Mutating a nanobody against a cytochrome b5 domain from Triparma laevis

The target was a cytochrome b5 heme-binding domain-containing protein from Triparma laevis, possibly just one domain of it. The site spanned several helices and their neighboring loops.

Target sequence: MQLDTLVLGFGLMDWNRLKQSSKDLPQLRGTGLKNYTLEEVRNHKSLHDCWIVLRGVVYNVSAYLAYHPGGSRIIEKFAGEECTEEFDKYHQWVNIEGLVGVLKVGFIAKK

Starting nanobody: QVQLVESGGGLVQAGGSLRLSCAASGITIDDYVMAWYRQDPGKQRALVARILTPRLKLYDDSVKGRFTISRDNAKNTVHLQMNSLKPEDTAVYYCNAVRYGGSQQYWGQGTQVTVSS

A model of the two together, with the target as the first chain:
């Protein structure tokens, strides 16, 4: 089936509502933000534990995956990877901080 | 062929409990965001509870503390434990599955819950 319609309950308004009502979407569980290596990030490639790195910031986007209009593409392109250049090719007009800023789990460690 | 089959609905007095079950076939629920919705006559379906990730469960404010959503991956089932039922909980309850990272969505046929005063 060709699917270019929104899945019920997973539109942008539903995502914004979730961000306002939830306390720990990145599932930090009280640990606070940490520094990570890219190798550590690469361990987080599953649908249930999906991390990406954008501009040195590490996000756990697992809670967002069902709301992403491109579907599985975020898994294939970005999961467990530094993805700044690839992200910018497809999302040039997206306010990423407004969309996923609440999903931060940390930062990429300096060399 | 994908099927979601709800069971466990029925008539119950206020203050009582029901446990709804959703048996899935044709999919492995591990790959899906599982949820329960309700539909009142003349209204659109409304979210009741959702397992968004294995560790993140979401509830409508009206059922928080009374309802618990859970999944049993080994049996490929999802449940809604409904405690302290109220007449306003009366509705048809639907099981819903949406694939993680995808746009495929499936619905069950629904099970009636009726709470008498």
């Amino acid at each position: 089936m060709q699917l270019d319609t929104l899945v019920l309950g997973f539109g942008l308004m539903d995502w914004n509502r979730l961000k306002q009502s939830s306390k720990d979407l990145p599932q930090l569980r009280g640990t606070g933000l940490k520094n990570y290596t890219l190798e550590e990030v690469r361990n987080h490639k599953s649908l249930h534990d999906c991390w990406i790195v954008l501009r040195g910031v590490v996000y756990n986007v697992s809670a967002y995956l069902a709301y992403h209009p491109g579907g599985s593409r975020i898994i294939e392109k970005f999961a467990g990877e530094e993805c700044t250049e690839e992200f910018d090719k497809y999302h040039q007009w997206v306010n990423i901080e407004g969309l996923v800023g609440v999903l931060k789990v940390g930062f990429i460690a300096k060399k | 062929q994908v099927q979601l089959v709800e069971s466990g609905g029925g008539l119950v007095q206020a203050g009582g409990s029901l446990r709804l079950s959703c048996a899935a076939s044709g999919i492995t629920i591990d790959d899906y965001v599982m949820a329960w919705y309700r539909q009142d006559p003349g209204k659109q379906r409304a979210l009741v509870a959702r397992i968004l990730t294995p560790r993140l469960k979401l509830y409508d404010d009206s059922v928080k503390g009374r309802f618990t959503i859970s999944r049993d991956n080994a049996k490929n089932t999802v449940h809604l434990q409904m405690n302290s039922l109220k007449p306003e909980d009366t509705a048809v309850y639907y099981c819903n599955a949406v694939r993680y990272g995808g746009s495929q969505q499936y619905w069950g046929q629904g099970t009636q819950v009726t709470v008498s005063s």

All structures and binding effects here were computed, and none was tested experimentally. Residues are numbered sequentially along each chain, not by an antibody scheme.

In the starting model, binder Val33, Arg50 and Val98 gathered around target Phe10. CDR2 also lay against target Leu18, Gln27, Ser62 and Ala63, while CDR3 reached target Val7, Leu47, His48 and Ser72. Each design was made from, and compared with, the best one so far, called the template.

With L58E+V98G+Y100W+S103N applied, predicted binding was reduced, and the template stayed. Binder Leu58 had rested on target Leu18, Val98 on target Val7 and Phe10, and Tyr100 on target Leu47 and His48, while Ser103 grazed target Val7. The variant could not be placed reliably. Lost hydrophobic packing was a plausible cause, but no single mutation could be blamed.

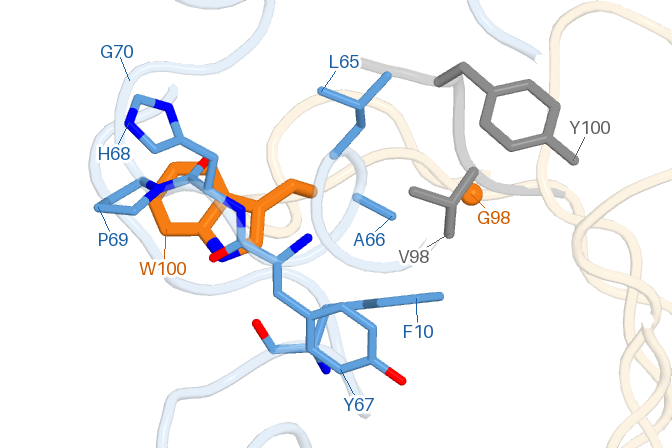
Y100W and V98G laid onto the template's pose near target Phe10, Ala66 and Tyr67, with old side chains gray, new ones orange and target residues blue. Each close-up shows one of several predicted models, with close polar atoms joined by dashes; only those that persist from model to model count as bonds in the text.

Applied to the starting binder, Y100R was predicted to benefit binding, and it was carried forward. This CDR3 arginine kept the tyrosine's contacts with target Leu47 and His48, perhaps fitting better because its long stem can bend. Elsewhere, binder Thr53 gained contact with target Ala63, and binder Asp30 lost a backbone hydrogen bond to target His48.

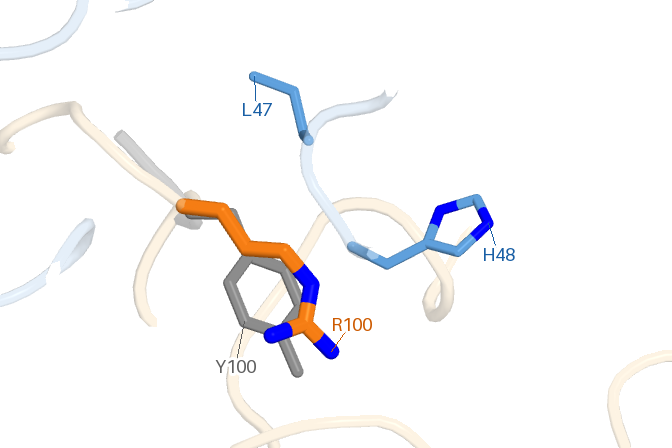
Y100R beside target Leu47 and His48.

L56N against the template gave the template a large predicted advantage. Leu56 in CDR2 had only brushed target Leu25, Gln27 and Ala63, yet asparagine left no dependable pose. A polar amide may have suited that partly greasy patch poorly, though such light contacts did not explain the size of the loss.

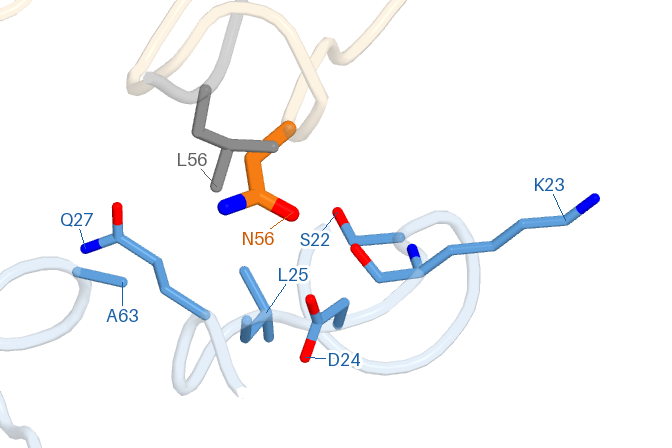
L56N near target Leu25, Gln27 and Ala63.

When S103N was introduced, the computed verdict was essentially no change, and serine was retained. Both small polar side chains merely skimmed target Val7, consistent with a peripheral CDR3 position.

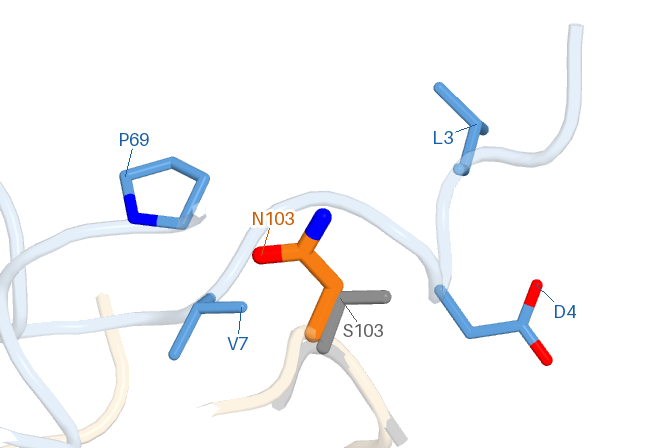
S103N near target Val7 and Pro69.

Upon L58P, the complex was predicted to form less readily. Proline still met target Leu18, as leucine had, but its ring may have covered that side chain less well or strained the CDR2 backbone. Leucine stayed.

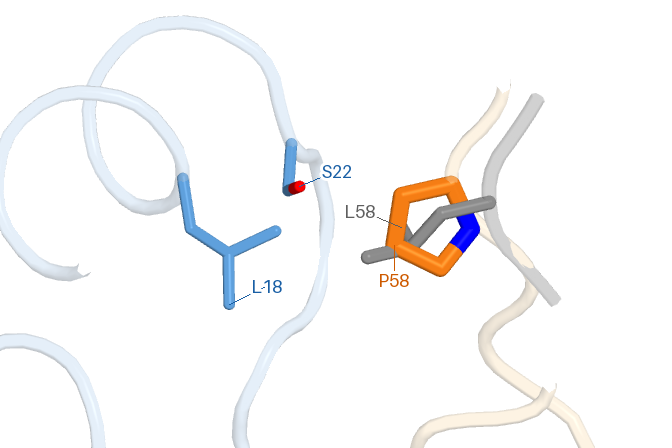
L58P beside target Leu18 and Ser22.

The next mutation was R50K, and the modeled hold on the target was far looser. Arg50 in CDR2 had lain against target Phe10, whereas the lysine variant had no convincing placement. Since the charge was conserved, arginine's reach or its flat guanidinium, a good partner for aromatic rings, probably mattered.

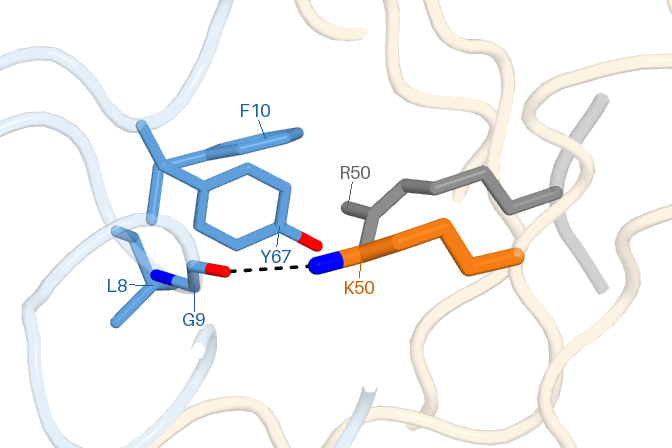
R50K near target Phe10 and Tyr67.

With L58A applied, binding was expected to fall sharply. The binder's leucine had covered target Leu18, and with alanine the pose became uncertain. A lone methyl presumably offered too little surface, which would also explain why proline had cost less.

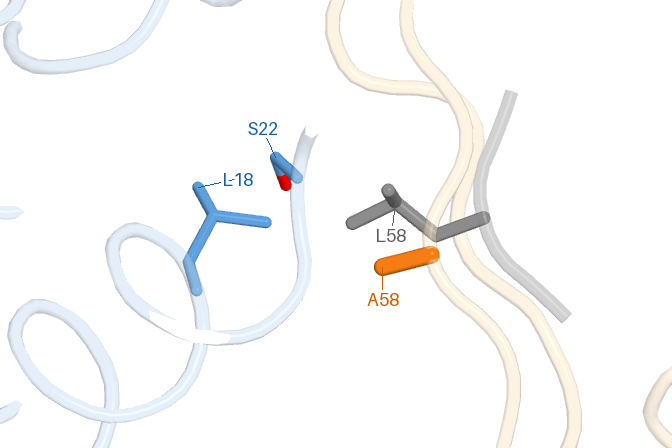
L58A beside target Leu18 and Ser22.

Applied to the template, G101T was predicted to be beneficial, and it joined Y100R. The CDR3 glycine had made backbone-to-backbone hydrogen bonds with target Leu65 and Ser72. Threonine instead packed against both and against target Glu76, to which it also hydrogen bonded. Binder Arg100 gained a main-chain hydrogen bond with target Ala66, and binder Arg55 settled against target Gln27. A small side chain offering both a methyl and a hydroxyl seemed to suit this mixed surface.

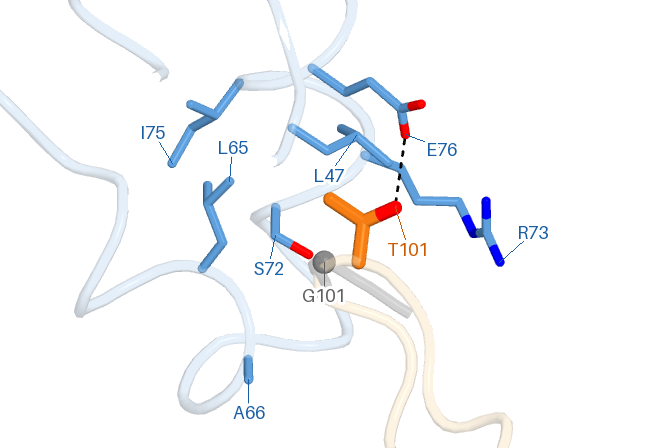
G101T among target Leu65, Ser72 and Glu76.

R100L against this new template left the template far ahead in predicted binding. The binder's arginine had contacted target Leu47 and His48 while its backbone bonded to target Ala66. Leucine gave no trustworthy pose, suggesting that hydrophobicity alone was insufficient, as both arginine and the original tyrosine reach farther and end in polar groups.

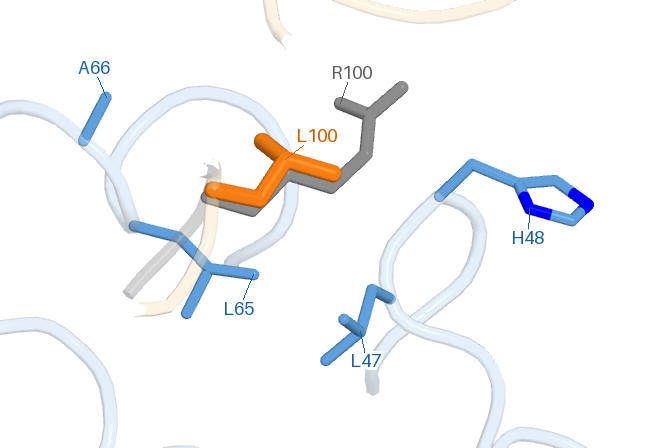
R100L near target Leu47, His48 and Ala66.

When L56V was introduced, the predicted verdict was impairment, and the template stood. Valine kept the contact with target Leu25, but its CDR2 neighbors shifted. Binder Leu52 traded target Ala63 for Leu18, and binder Thr53 gained packing and a hydrogen bond with target Gln27. Binder Pro54 and Arg55 lost their respective contacts with target His48 and Gln27, and the losses apparently outweighed the gains.

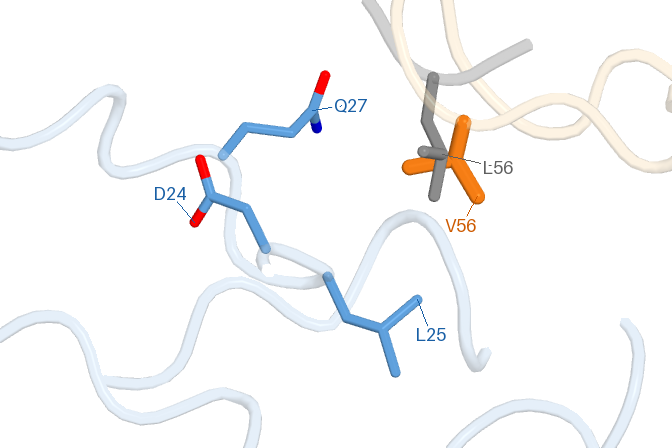
L56V near target Asp24, Leu25 and Gln27.

Upon D30L+P54V+R55F+G102F, the modeled complex formed much less readily. Binder positions 30 and 54 still touched target His48. Phe55 exchanged arginine's packing against target Gln27 for a backbone hydrogen bond and leaned on target Arg29, while Phe102 lay against target Arg73, which glycine had hardly reached. Binder Thr53 gained packing and a hydrogen bond with target Gln27, but binder Arg99 lost its salt bridge to target Glu76. That loss, or the added hydrophobic bulk on a polar surface, may have been responsible.

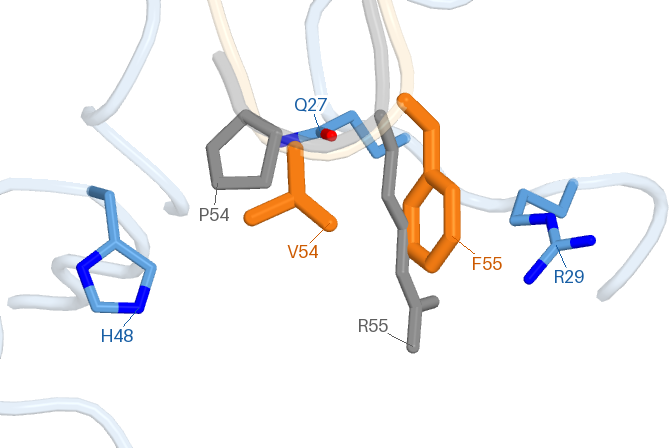
R55F and P54V near target Gln27, Arg29 and His48.

The mutations D31E+L58Q+V98Y+S103G made the predicted hold far looser, with no reliable pose. Binder Asp31 had contacted target Leu47, Leu58 target Leu18, and Val98 target Val7 and Phe10, while Ser103 just reached target Val7 and Pro69. Tyrosine might have crowded the Phe10 patch and glutamine weakened a hydrophobic contact, but their effects were not separable.

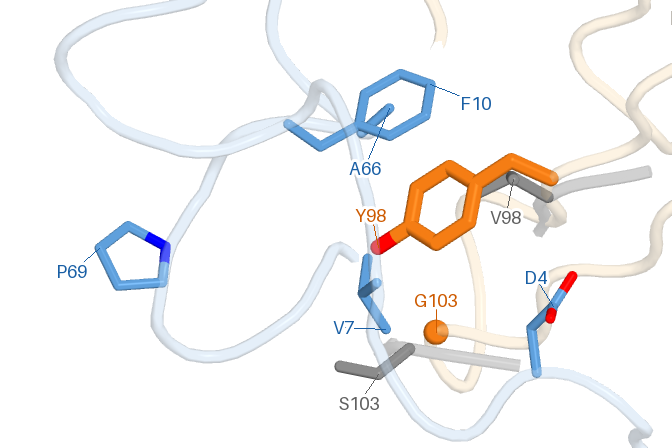
V98Y and S103G near target Val7, Phe10 and Pro69.

With T53V applied, predicted binding was about maintained, so threonine stayed. The similarly shaped valine kept CDR2's contacts with target Ser62 and Ala63 and added Gln27, suggesting that the hydroxyl was dispensable. Binder Arg100 picked up target Leu65, while binder Arg55 let go of target Gln27.

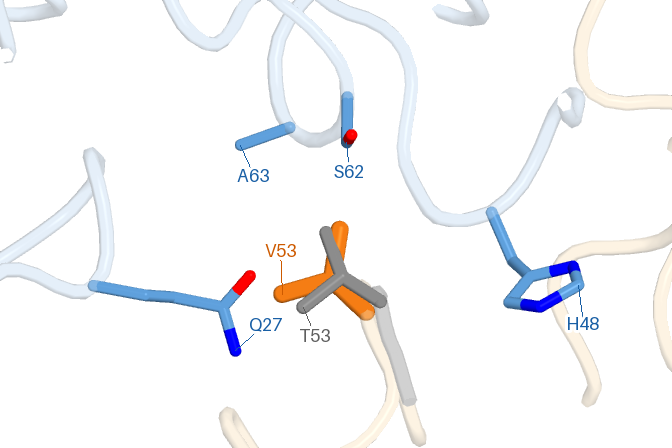
T53V among target Gln27, Ser62 and Ala63.

Applied together, R50G+L52E+T53P+S103F was predicted to be severely detrimental. The CDR2 mutations replaced side chains that had rested on target Phe10, Ala63 and Ser62, and phenylalanine added bulk where serine had skirted target Val7 and Pro69. No clear pose emerged. Stripping, charging and stiffening CDR2 at once offered several possible causes.

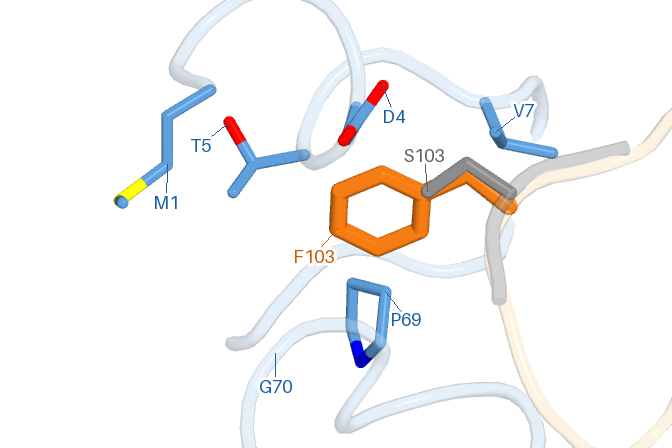
S103F laid onto the template's pose near target Thr5, Val7 and Pro69.

R100S against the template strongly favored the template in the prediction, and the variant's placement was unresolved. Serine could in principle keep the backbone bond to target Ala66, but was probably too short to replace arginine against target Leu47 and His48.

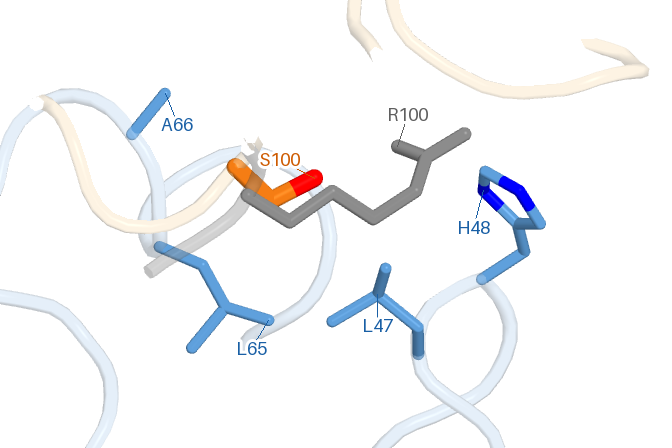
R100S near target Leu47, His48 and Ala66.

When L52V+V98I+R100Q+T101Q was introduced, the computed verdict was severe impairment. Binder Leu52 had met target Ala63, and the CDR3 residues had engaged a stretch running from target Val7 and Phe10 to Leu47, His48 and Glu76. Each swap broadly preserved polarity but altered size, so poorer fit was plausible, though without a credible pose the cause remained open.

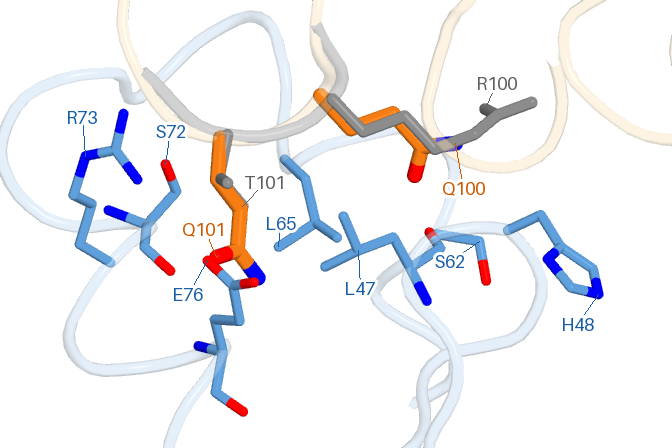
R100Q and T101Q laid onto the template's pose near target Leu47, His48, Ser72 and Glu76.

Upon P54V+L58I+R100Y+T101G, the complex was expected to form far less readily, and its geometry was uncertain. This design undid both adopted mutations, removing the threonine that bonded to target Glu76, and reshaped the CDR2 side chains facing target His48 and Leu18. The reversions likely contributed, but the share of the other mutations was unknown.

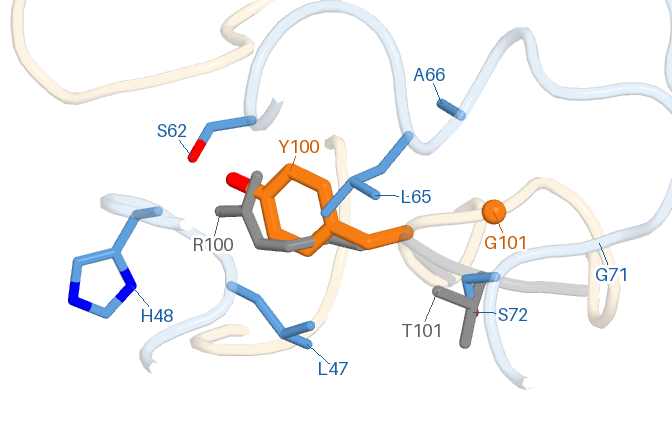
R100Y and T101G near target Leu47, His48, Leu65 and Ser72.

The mutations D30T+L52I+T53V+L56V made the predicted hold tighter, and this design became the template. In CDR1, Thr30 kept aspartate's contact with target His48. In CDR2, Ile52 and Val56 retained target Ala63 and Leu25, respectively, and both added target Leu18, while Val53 added target Gln27 to Ser62 and Ala63. Binder Arg55 gained a salt bridge with target Asp24 and a backbone hydrogen bond to Gln27. Binder Arg100 reached target Leu65, and binder Pro54 left target His48. Alone, T53V had been neutral and L56V harmful, so the beta-branched residues may have fitted better together, although D30T and L52I were never tried separately.

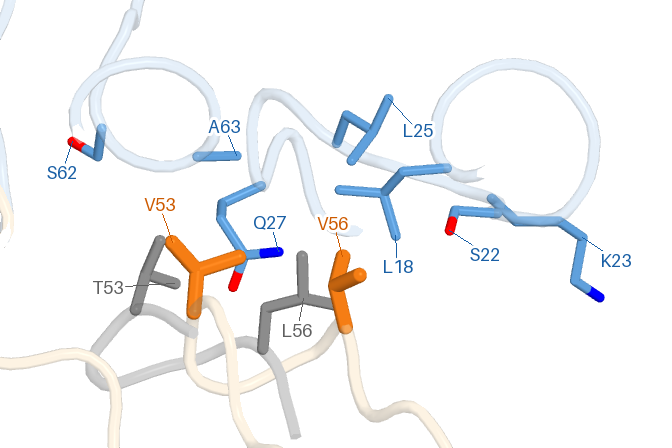
T53V and L56V among target Leu18, Leu25, Gln27, Ser62 and Ala63.

With R50Q+V53I+L58E+S103G applied, modeled binding was reduced, and the template was kept. Binder Gln50 only grazed target Phe10 and Tyr67, where arginine had packed against Phe10. Binder Ile53 kept valine's partners, Glu58 still met target Leu18, and position 103 remained marginal. Binder Arg55 lost its salt bridge to target Asp24 and its contacts with Gln27. Those losses, or a charge placed beside a leucine, could each have contributed.

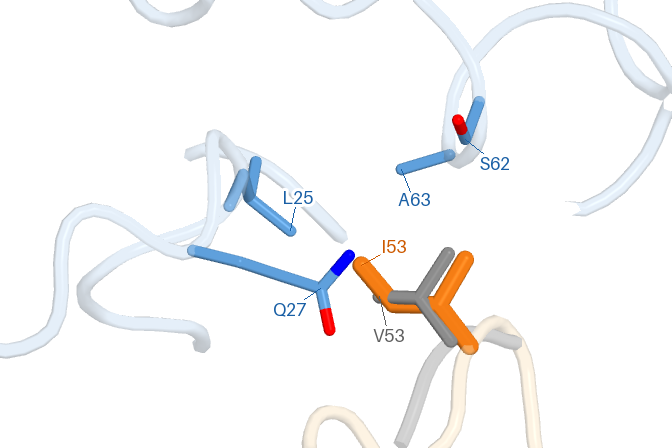
V53I among target Leu25, Gln27, Ser62 and Ala63.

The best design overall carried D30T+L52I+T53V+L56V+Y100R+G101T. It was predicted to bind far better than the starting nanobody, with moderate confidence in its modeled interface.

Final sequence: QVQLVESGGGLVQAGGSLRLSCAASGITITDYVMAWYRQDPGKQRALVARIIVPRVKLYDDSVKGRFTISRDNAKNTVHLQMNSLKPEDTAVYYCNAVRRTGSQQYWGQGTQVTVSS

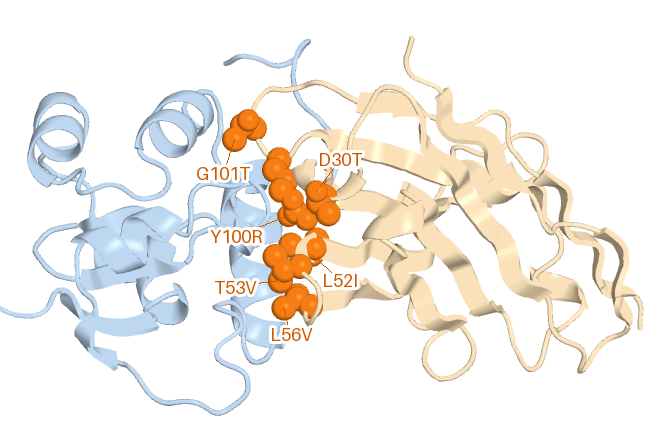
The whole final complex, with the target pale blue, the binder pale orange and side chains that differ from the start as orange spheres.

The predictions favored a binder that covered the target's hydrophobic patches and added polar bonds around them. Target Phe10 was covered by binder Val33, Arg50 and Val98, with lysine a poor substitute for the arginine. The surface around target Leu18, Leu25 and Ala63 suited aliphatic CDR2 residues, namely Ile52, Val53 and Val56 as a set alongside Leu58, with binder Arg55 pairing with target Asp24. In CDR3, the models preferred a long arginine at 100 against target Leu47 and His48, and a threonine at 101 bonding to target Glu76, which also formed a salt bridge with binder Arg99.

Binder position 103 tolerated a small polar swap. The predictions argued against asparagine at 56, valine there without its accompanying mutations, alanine or proline at 58, and leucine or serine at 100. Most combinations that altered several packing residues also fared badly, and the favored one kept hydrophobic side chains facing the target's hydrophobic surface.